Designing an antibody against a Bacillus BsuPI domain protein

The target is a Bacillus protein containing an intracellular proteinase inhibitor BsuPI domain. The site combines strands and loops bearing aromatic, polar and charged side chains.

The target sequence, possibly a single domain, is: MENQEVVLSVDAIQEPEQIKFNMSLKNQSERAVEFQFSTGQKFELVVYDSDNKERYRYSKDKMFTQAFQNMTLEPGETYDFSDVWKEVPEPGTYEVKVTFKGKAENLKQVQAVQEFEVK

The starting binder is an antibody Fv: VH: EVQLVESGGGLVQPGGSLRLSCAASGFTFRYSQMNWVRQAPGKGLEWVGEIINLFGVYTTHYAESVKGRFTISRDDSKNSLYLQMNSLKTEDTAVYYCARFDSGGFPPTGRKNQEDPWGQGTTVTVSS VL: DIVMTQTPLSLSVTPGQPASISCKSSQSLLDGDGYTYLNWVLQKPGQSPQRLIYEVSNRDSGVPDRFSGSGSGTDFTLKISRVEAEDVGVYYCMQLFGLPTFGQGTKLEIK

Backbone model:
């Protein structure tokens, strides 16, 4: 993994009737990072099963404003956010992939991938 | 510390032109969506238009009442916003404000208290 | 354009009494990220407009708790539980889901 200016992490937590995803975006650099968004969609989150079949997508059946938005992430600052998949799938190994939709100068798209178990 | 200061208002005849300026300080102007809003005497607020700089690509939108006559521009190196008004009508008589609007959305932690600053306004009078 | 309709357009209130302002939008202001793009703006006499409430119900810093916002989708309400003399001015609802638009304004006066 390359040393990155901004890091995204995701943690999947199984609850009785749902899977909760907790995400954290951290600016590890010494400069403020300005993110711009072309819509209201701030992130995408997709879950794949062990056969790489898509089982859940955050944006499915959602509408987003087309208004531009921005966010400043100061040096050392962390923004926490979450999403909920309102079912518990069959037991097994799954993979969640999160893509942050904000764009910043001289920064590659920020993504996180995490395997998790459903029991 | 966040300030917006409009200037360039005045008296102009119908059909004339006028250019308004807005000087910004105390925030990162380049990444801000900037707006012009006007208020005719005794009337409510009317959005005039917006300008966005998305990584060097400038996008503008205008209210139908001013399309084709008004042009919004900005100079990010000078923290300045402009409104060029052409083919002015008596209906354009108003106080003109520059403003930054926070569109909402992110963040989930409740840190969303960034100001929506408005300038003090500059008066444009269009009269024969 | 999203049309914002306020009622009433004028209120005259005895100090200490409640006030309520309705705002209706021509389409839903709720986004898929769960954010509702509805703000309230106050213009006090002789002053520039200032944001009072953001995202339906969140008071800006310094706004007294006698102000409350509520609503969802297309129907929104601003309430003042006990009107004070300092509350006079014109109240606007404002949407930021599409190109910004304002309601007509509600002028609040003291009897």
């Amino acid at each position: 993994m390359e040393n990155q200016e901004v890091v995204l992490s995701v943690d999947a937590i199984q609850e009785p009737e749902q899977i909760k995803f907790n995400m954290s975006l951290k600016n590890q650099s010494e400069r403020a990072v300005e993110f711009q968004f072309s819509t209201g969609q701030k992130f995408e989150l997709v879950v794949y099963d062990s056969d790489n079949k898509e089982r859940y997508r955050y944006s499915k059946d959602k509408m987003f404003t087309q208004a531009f938005q921005n966010m400043t992430l100061e040096p050392g600052e962390t923004y926490d956010f979450s999403d909920v998949w309102k079912e518990v799938p069959e037991p097994g190994t799954y993979e969640v992939k999160v893509t942050f939709k904000g764009k910043a100068e001289n920064l590659k798209q920020v993504q996180a991938v995490q395997e998790f178990e459903v029991k | 510390e966040v300030q917006l200061v409009e200037s360039g208002g005045g008296l102009v005849q119908p059909g004339g032109s006028l250019r308004l300026s807005c000087a910004a300080s105390g925030f990162t102007f380049r990444y801000s969506q900037m707006n012009w809003v006007r208020q005719a005497p005794g009337k409510g607020l009317e959005w005039v238009g917006e300008i966005i700089n998305l990584f060097g690509v400038y996008t503008t939108h205008y209210a139908e009442s001013v399309k084709g006559r008004f042009t919004i521009s900005r100079d990010d190196s000078k923290n300045s916003l402009y409104l060029q008004m052409n083919s002015l009508k008596t209906e354009d008589t108003a106080v003109y404000y520059c403003a930054r609007f926070d569109s909402g959305g992110f963040p989930p932690t409740g840190r969303k208290n960034q100001e929506d600053p408005w300038g003090q306004g500059t008066t444009v009078t269009v009269s024969s | 354009d999203i049309v914002m309709t306020q009622t009433p357009l004028s209120l005259s209130v005895t100090p200490g009494q409640p006030a309520s302002i309705s705002c209706k939008s021509s389409q839903s202001l709720l986004d898929g990220d769960g954010y509702t793009y509805l703000n309230w703006v106050l213009q006090k006499p002789g002053q520039s407009p200032q944001r009072l409430i953001y995202e339906v119900s969140n008071r800006d810093s310094g706004v007294p708790d006698r102000f409350s916002g509520s609503g969802s989708g297309t129907d929104f309400t601003l309430k003042i539980s006990r009107v004070e003399a300092e509350d006079v001015g014109v109240y606007y609802c404002m949407q930021l889901f599409g190109l910004p638009t304002f309601g007509q304004g509600t002028k609040l006066e003291i009897k």

Both the structures and the binding changes are computed, not measured. Numbering runs sequentially along each chain. Binder residues are marked heavy or light, and all others belong to the target.

1. Is the heavy F55D variant predicted to be a stronger or weaker binder than the starting design? Weaker. In CDR-H2, heavy Phe55 rests against Gln36, Lys103, Ala104 and Glu105. The variant cannot be placed reliably, but losing a broad ring and adding negative charge near Glu105 are plausible costs. The start remains the running best.

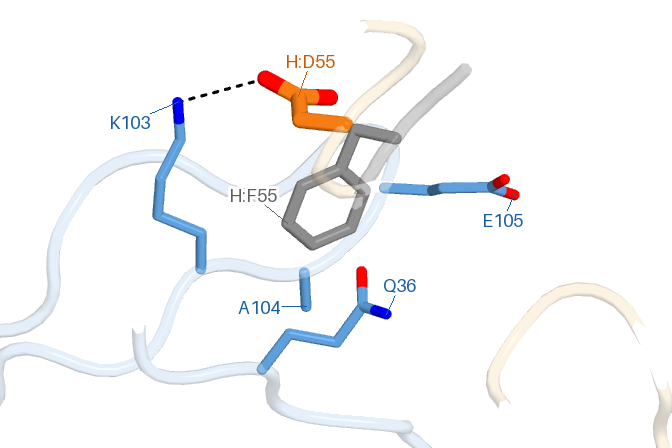
Heavy F55D near Gln36, Lys103, Ala104 and Glu105, with the old side chain gray, the new one orange and target residues blue. Only one of the repeated predictions is pictured each time, with dashes for its possible hydrogen bonds; the text goes by what most predictions agree on, which may be fewer bonds.

2. Should the light Y37N variant be expected to bind worse than the running best? No, about the same, and it is not kept. In CDR-L1, light Tyr37 touches Thr65 and hydrogen-bonds to Gln69. The shorter asparagine makes no lasting contact, which suggests those interactions are dispensable in this design.

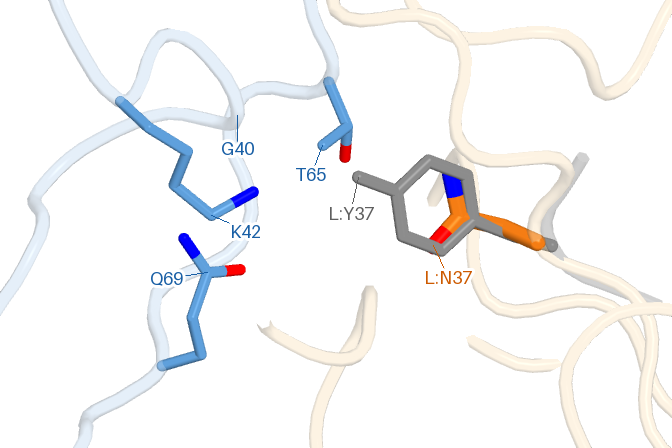
Light Y37N with target Gly40, Lys42, Thr65 and Gln69.

3. Is heavy Y31S with light V56A predicted to be beneficial, detrimental or neutral? Detrimental. In CDR-H1, heavy Tyr31 lies against Glu34 and Gln36, hydrogen-bonding to Glu105 and, through its backbone, to Asn70. Light Val56, in CDR-L2, has no regular contact. Losing the tyrosine's reach seems the likelier cause, but the substitutions come together and the variant's pose is uncertain.

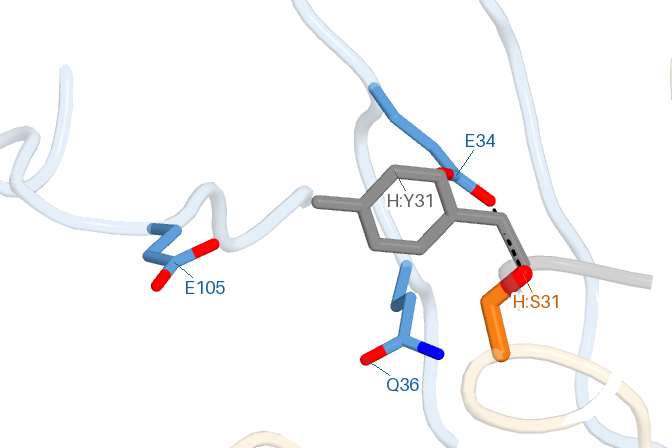
Heavy Y31S with target Glu34, Gln36 and Glu105.

4. For predicted binding, is heavy S103T an upgrade or a downgrade? Neither; it is a sideways move. At this CDR-H3 position, threonine preserves the hydroxyl group and the hydrogen bond to the Phe68 backbone. It also meets Ala67, to no evident benefit, so serine stays.

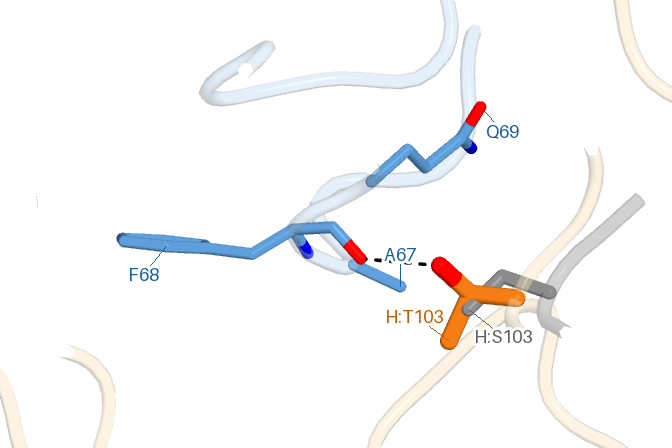
Heavy S103T with target Ala67, Phe68 and Gln69.

5. Does light D31Y make a stronger or weaker binder in the model? Weaker. In CDR-L1, light Asp31 fits against Phe64 and Thr65 and hydrogen-bonds to the Thr65 backbone. A compact carboxylate suits that role and tyrosine may be too bulky, though there is no dependable structure of the variant to confirm it.

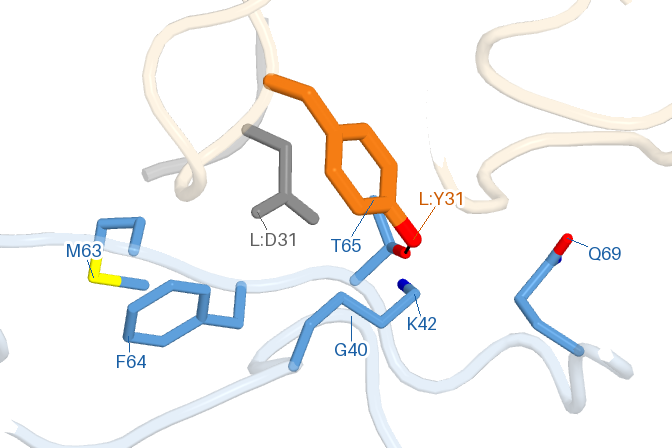
Light D31Y with nearby target residues, including Phe64 and Thr65.

6. Is light G32S expected to bind worse than the running best? Yes, worse. Light Gly32, also in CDR-L1, forms a backbone-to-backbone hydrogen bond with Met63. With serine, the complex has no convincing arrangement. The close approach may need glycine's small size or unusual backbone freedom.

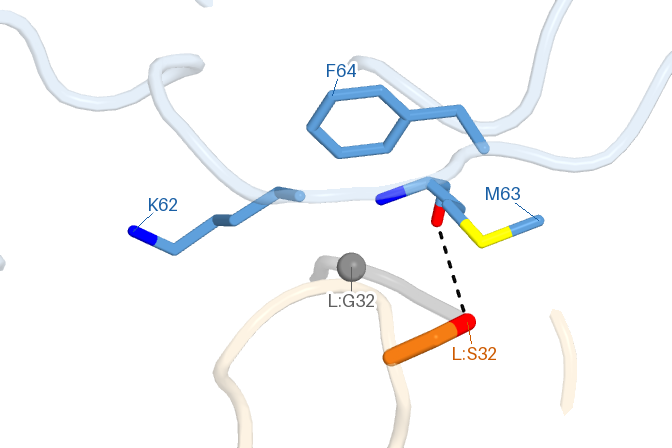
Light G32S with target Lys62, Met63 and Phe64.

7. Does the model rate light F97L beneficial, detrimental or neutral? Detrimental. In CDR-L3, light Phe97 presses against Thr65 and hydrogen-bonds to it through the binder's backbone. Leucine is still hydrophobic, so the flat ring may be what matters, although the variant's placement is unresolved.

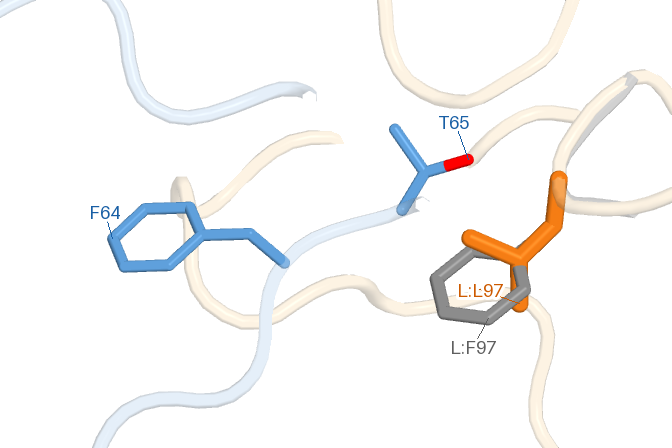
Light F97L laid onto the earlier design's pose, with target Phe64 and Thr65.

8. Is heavy Q33M an upgrade or a downgrade for computed binding? An upgrade, and it becomes the running best. In CDR-H1, heavy Gln33 only grazes Phe68 and Asn70, and methionine just brushes Phe68. A nonpolar side chain may suit that aromatic neighbor better, but such faint contacts explain little.

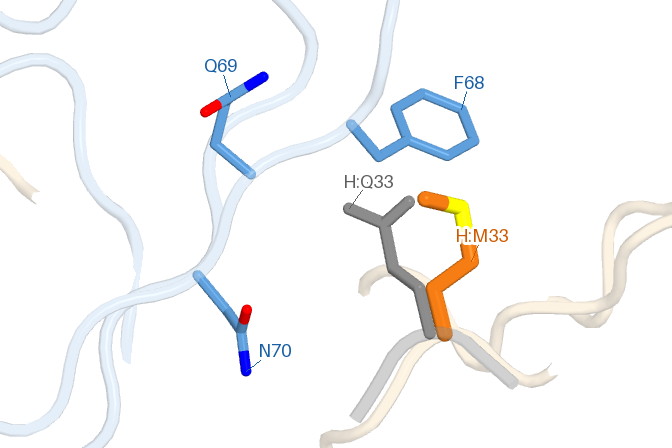
Heavy Q33M with target Phe68, Gln69 and Asn70.

9. Is heavy Q114R predicted to bind more strongly or more weakly than the running best? Neither, about on par. In CDR-H3, heavy Gln114 has no persistent contact, whereas the longer arginine reaches Thr72 and hydrogen-bonds to it. Meanwhile, a backbone hydrogen bond from heavy Phe55 to Gln36 disappears, perhaps canceling the gain. Glutamine stays.

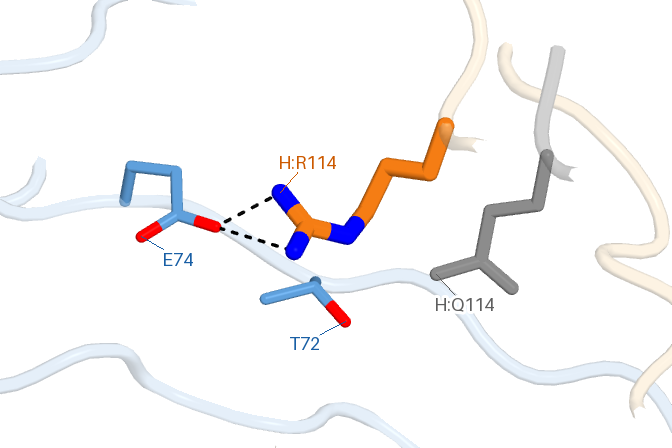
Heavy Q114R with target Thr72 and Glu74.

10. Should heavy S103P with light D33G bind worse than the running best? No, it is predicted to bind far better, and both substitutions carry forward. Heavy Ser103 by now leans on Gln69, as does the proline replacing it. In CDR-L1, light Asp33 gives up a salt bridge with Lys42 and packing against Phe64, while glycine merely skims Tyr58 and Phe64. These contacts do not explain the gain. Proline may stiffen CDR-H3, or glycine may relax CDR-L1, but neither is tested alone.

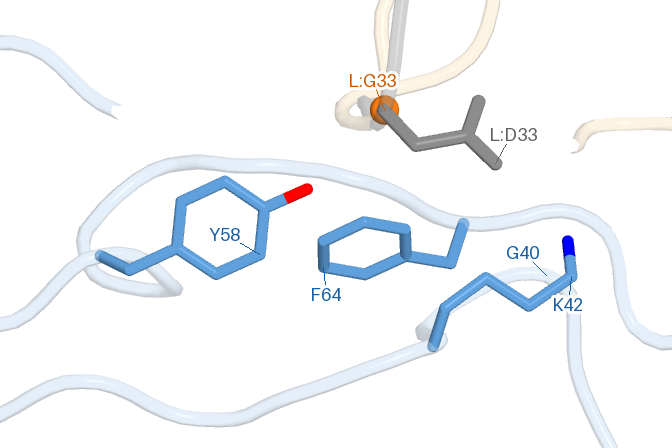
Light D33G with target Gly40, Lys42, Tyr58 and Phe64.

11. Is the predicted effect of light L96H beneficial, detrimental or neutral? Neutral. At this CDR-L3 position, leucine and histidine both make only glancing contact with Thr65 and Ala67, probably too little for their different polarity to matter. Leucine stays.

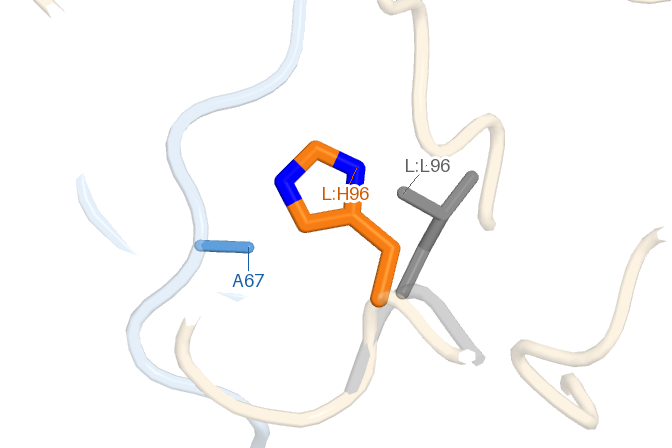
Light L96H with target Ala67.

12. For modeled binding, is heavy V57K an upgrade or a downgrade? An upgrade, giving a new running best. Neither residue at this CDR-H2 position holds a contact with the target, so the effect is presumably indirect. Nearby, heavy Asn53 changes how it hydrogen-bonds to Gln36, and heavy Leu54 leaves Gln36 and Phe68. Heavy Tyr31 gains packing against Glu105, as does heavy Asp102 against Gln69.

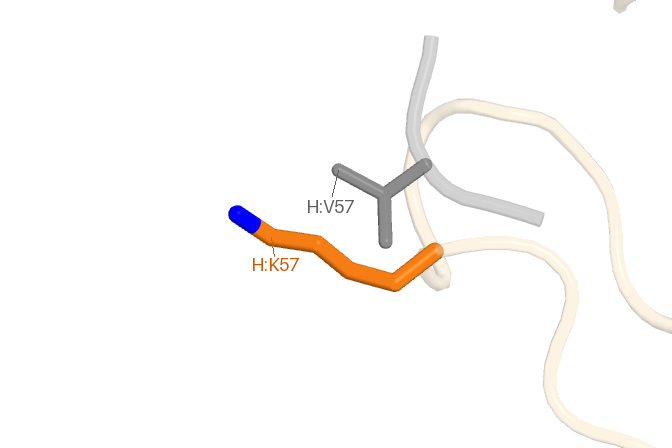
Heavy V57K, with no target residue close enough to draw.

13. Is heavy G110R with light F97N a stronger or weaker binder by prediction? Far weaker. In CDR-H3, arginine replaces a noncontacting glycine, forming salt bridges with Glu74 and Glu77 and a hydrogen bond to the Thr72 backbone. Light Asn97 retains the backbone hydrogen bond to Thr65 but loses the ring's packing. Heavy Arg111 and heavy Tyr31 also lose hydrogen bonds, to Thr72 and Asn70 respectively. Given light F97L, the missing ring is a reasonable suspect, though the arginine may share the blame.

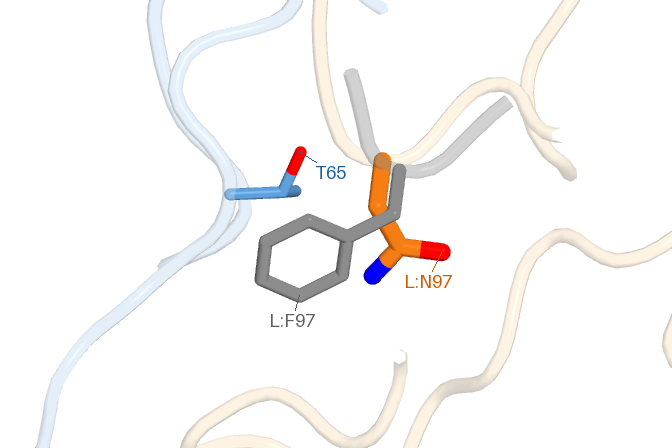
Light F97N with target Thr65.

14. Should we expect heavy F55T with light Y37F to bind worse than the running best? Yes, far worse. Heavy Thr55 still meets Gln36 but no longer reaches Lys103. Light Phe37, lacking the hydroxyl, stays against Thr65 but loses its packing and hydrogen bond with Gln69. Heavy Asp102 also loses packing against Gln69 and hydrogen bonding to Asn70. The earlier single substitutions point toward heavy position 55, but this pair cannot separate the effects.

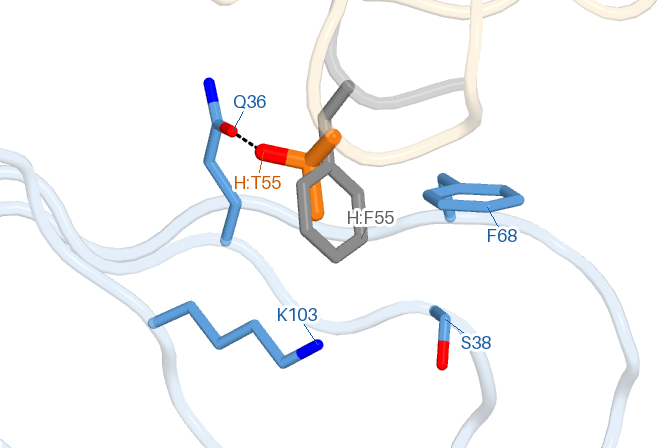
Heavy F55T with target Gln36, Ser38, Phe68 and Lys103.

The best design overall is variant 12, which carries heavy Q33M, V57K and S103P with light D33G. It is predicted to bind far better than the start, through a confidently modeled interface.

Its sequence is: VH: EVQLVESGGGLVQPGGSLRLSCAASGFTFRYSMMNWVRQAPGKGLEWVGEIINLFGKYTTHYAESVKGRFTISRDDSKNSLYLQMNSLKTEDTAVYYCARFDPGGFPPTGRKNQEDPWGQGTTVTVSS VL: DIVMTQTPLSLSVTPGQPASISCKSSQSLLDGGGYTYLNWVLQKPGQSPQRLIYEVSNRDSGVPDRFSGSGSGTDFTLKISRVEAEDVGVYYCMQLFGLPTFGQGTKLEIK

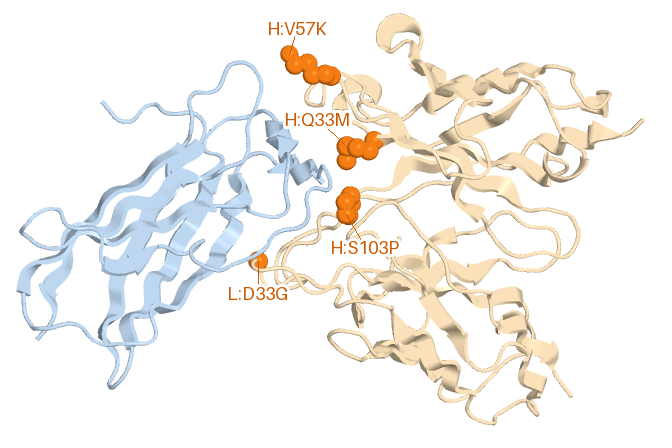
The final complex, with the target pale blue, the binder pale orange and side chains that differ from the start as orange spheres.

Against this target, the predictions favor aromatic side chains at heavy 31 and heavy 55, around Gln36, and at light 97, against Thr65. Along the target loop from Met63 to Thr65, they favor compact residues that hydrogen-bond to its backbone, namely light Asp31 and light Gly32. They also prefer heavy Met33, which in the final model sits against Phe68 and Gln69, heavy Lys57 outside the contact surface, and heavy Pro103 paired with light Gly33.

CDR-H3 supplies further contacts at positions no variant tests. Heavy Phe106 nestles among Phe37, Lys42, Met71 and Tyr79, heavy Asp102 hydrogen-bonds to Asn70, and heavy Arg111 forms a salt bridge with Glu77.

The predictions argue against replacing the favored rings with smaller side chains or enlarging light 31 and light 32. They also make salt bridges a poor guide on their own here, since a variant can lose one and fare far better, or gain them and fare far worse.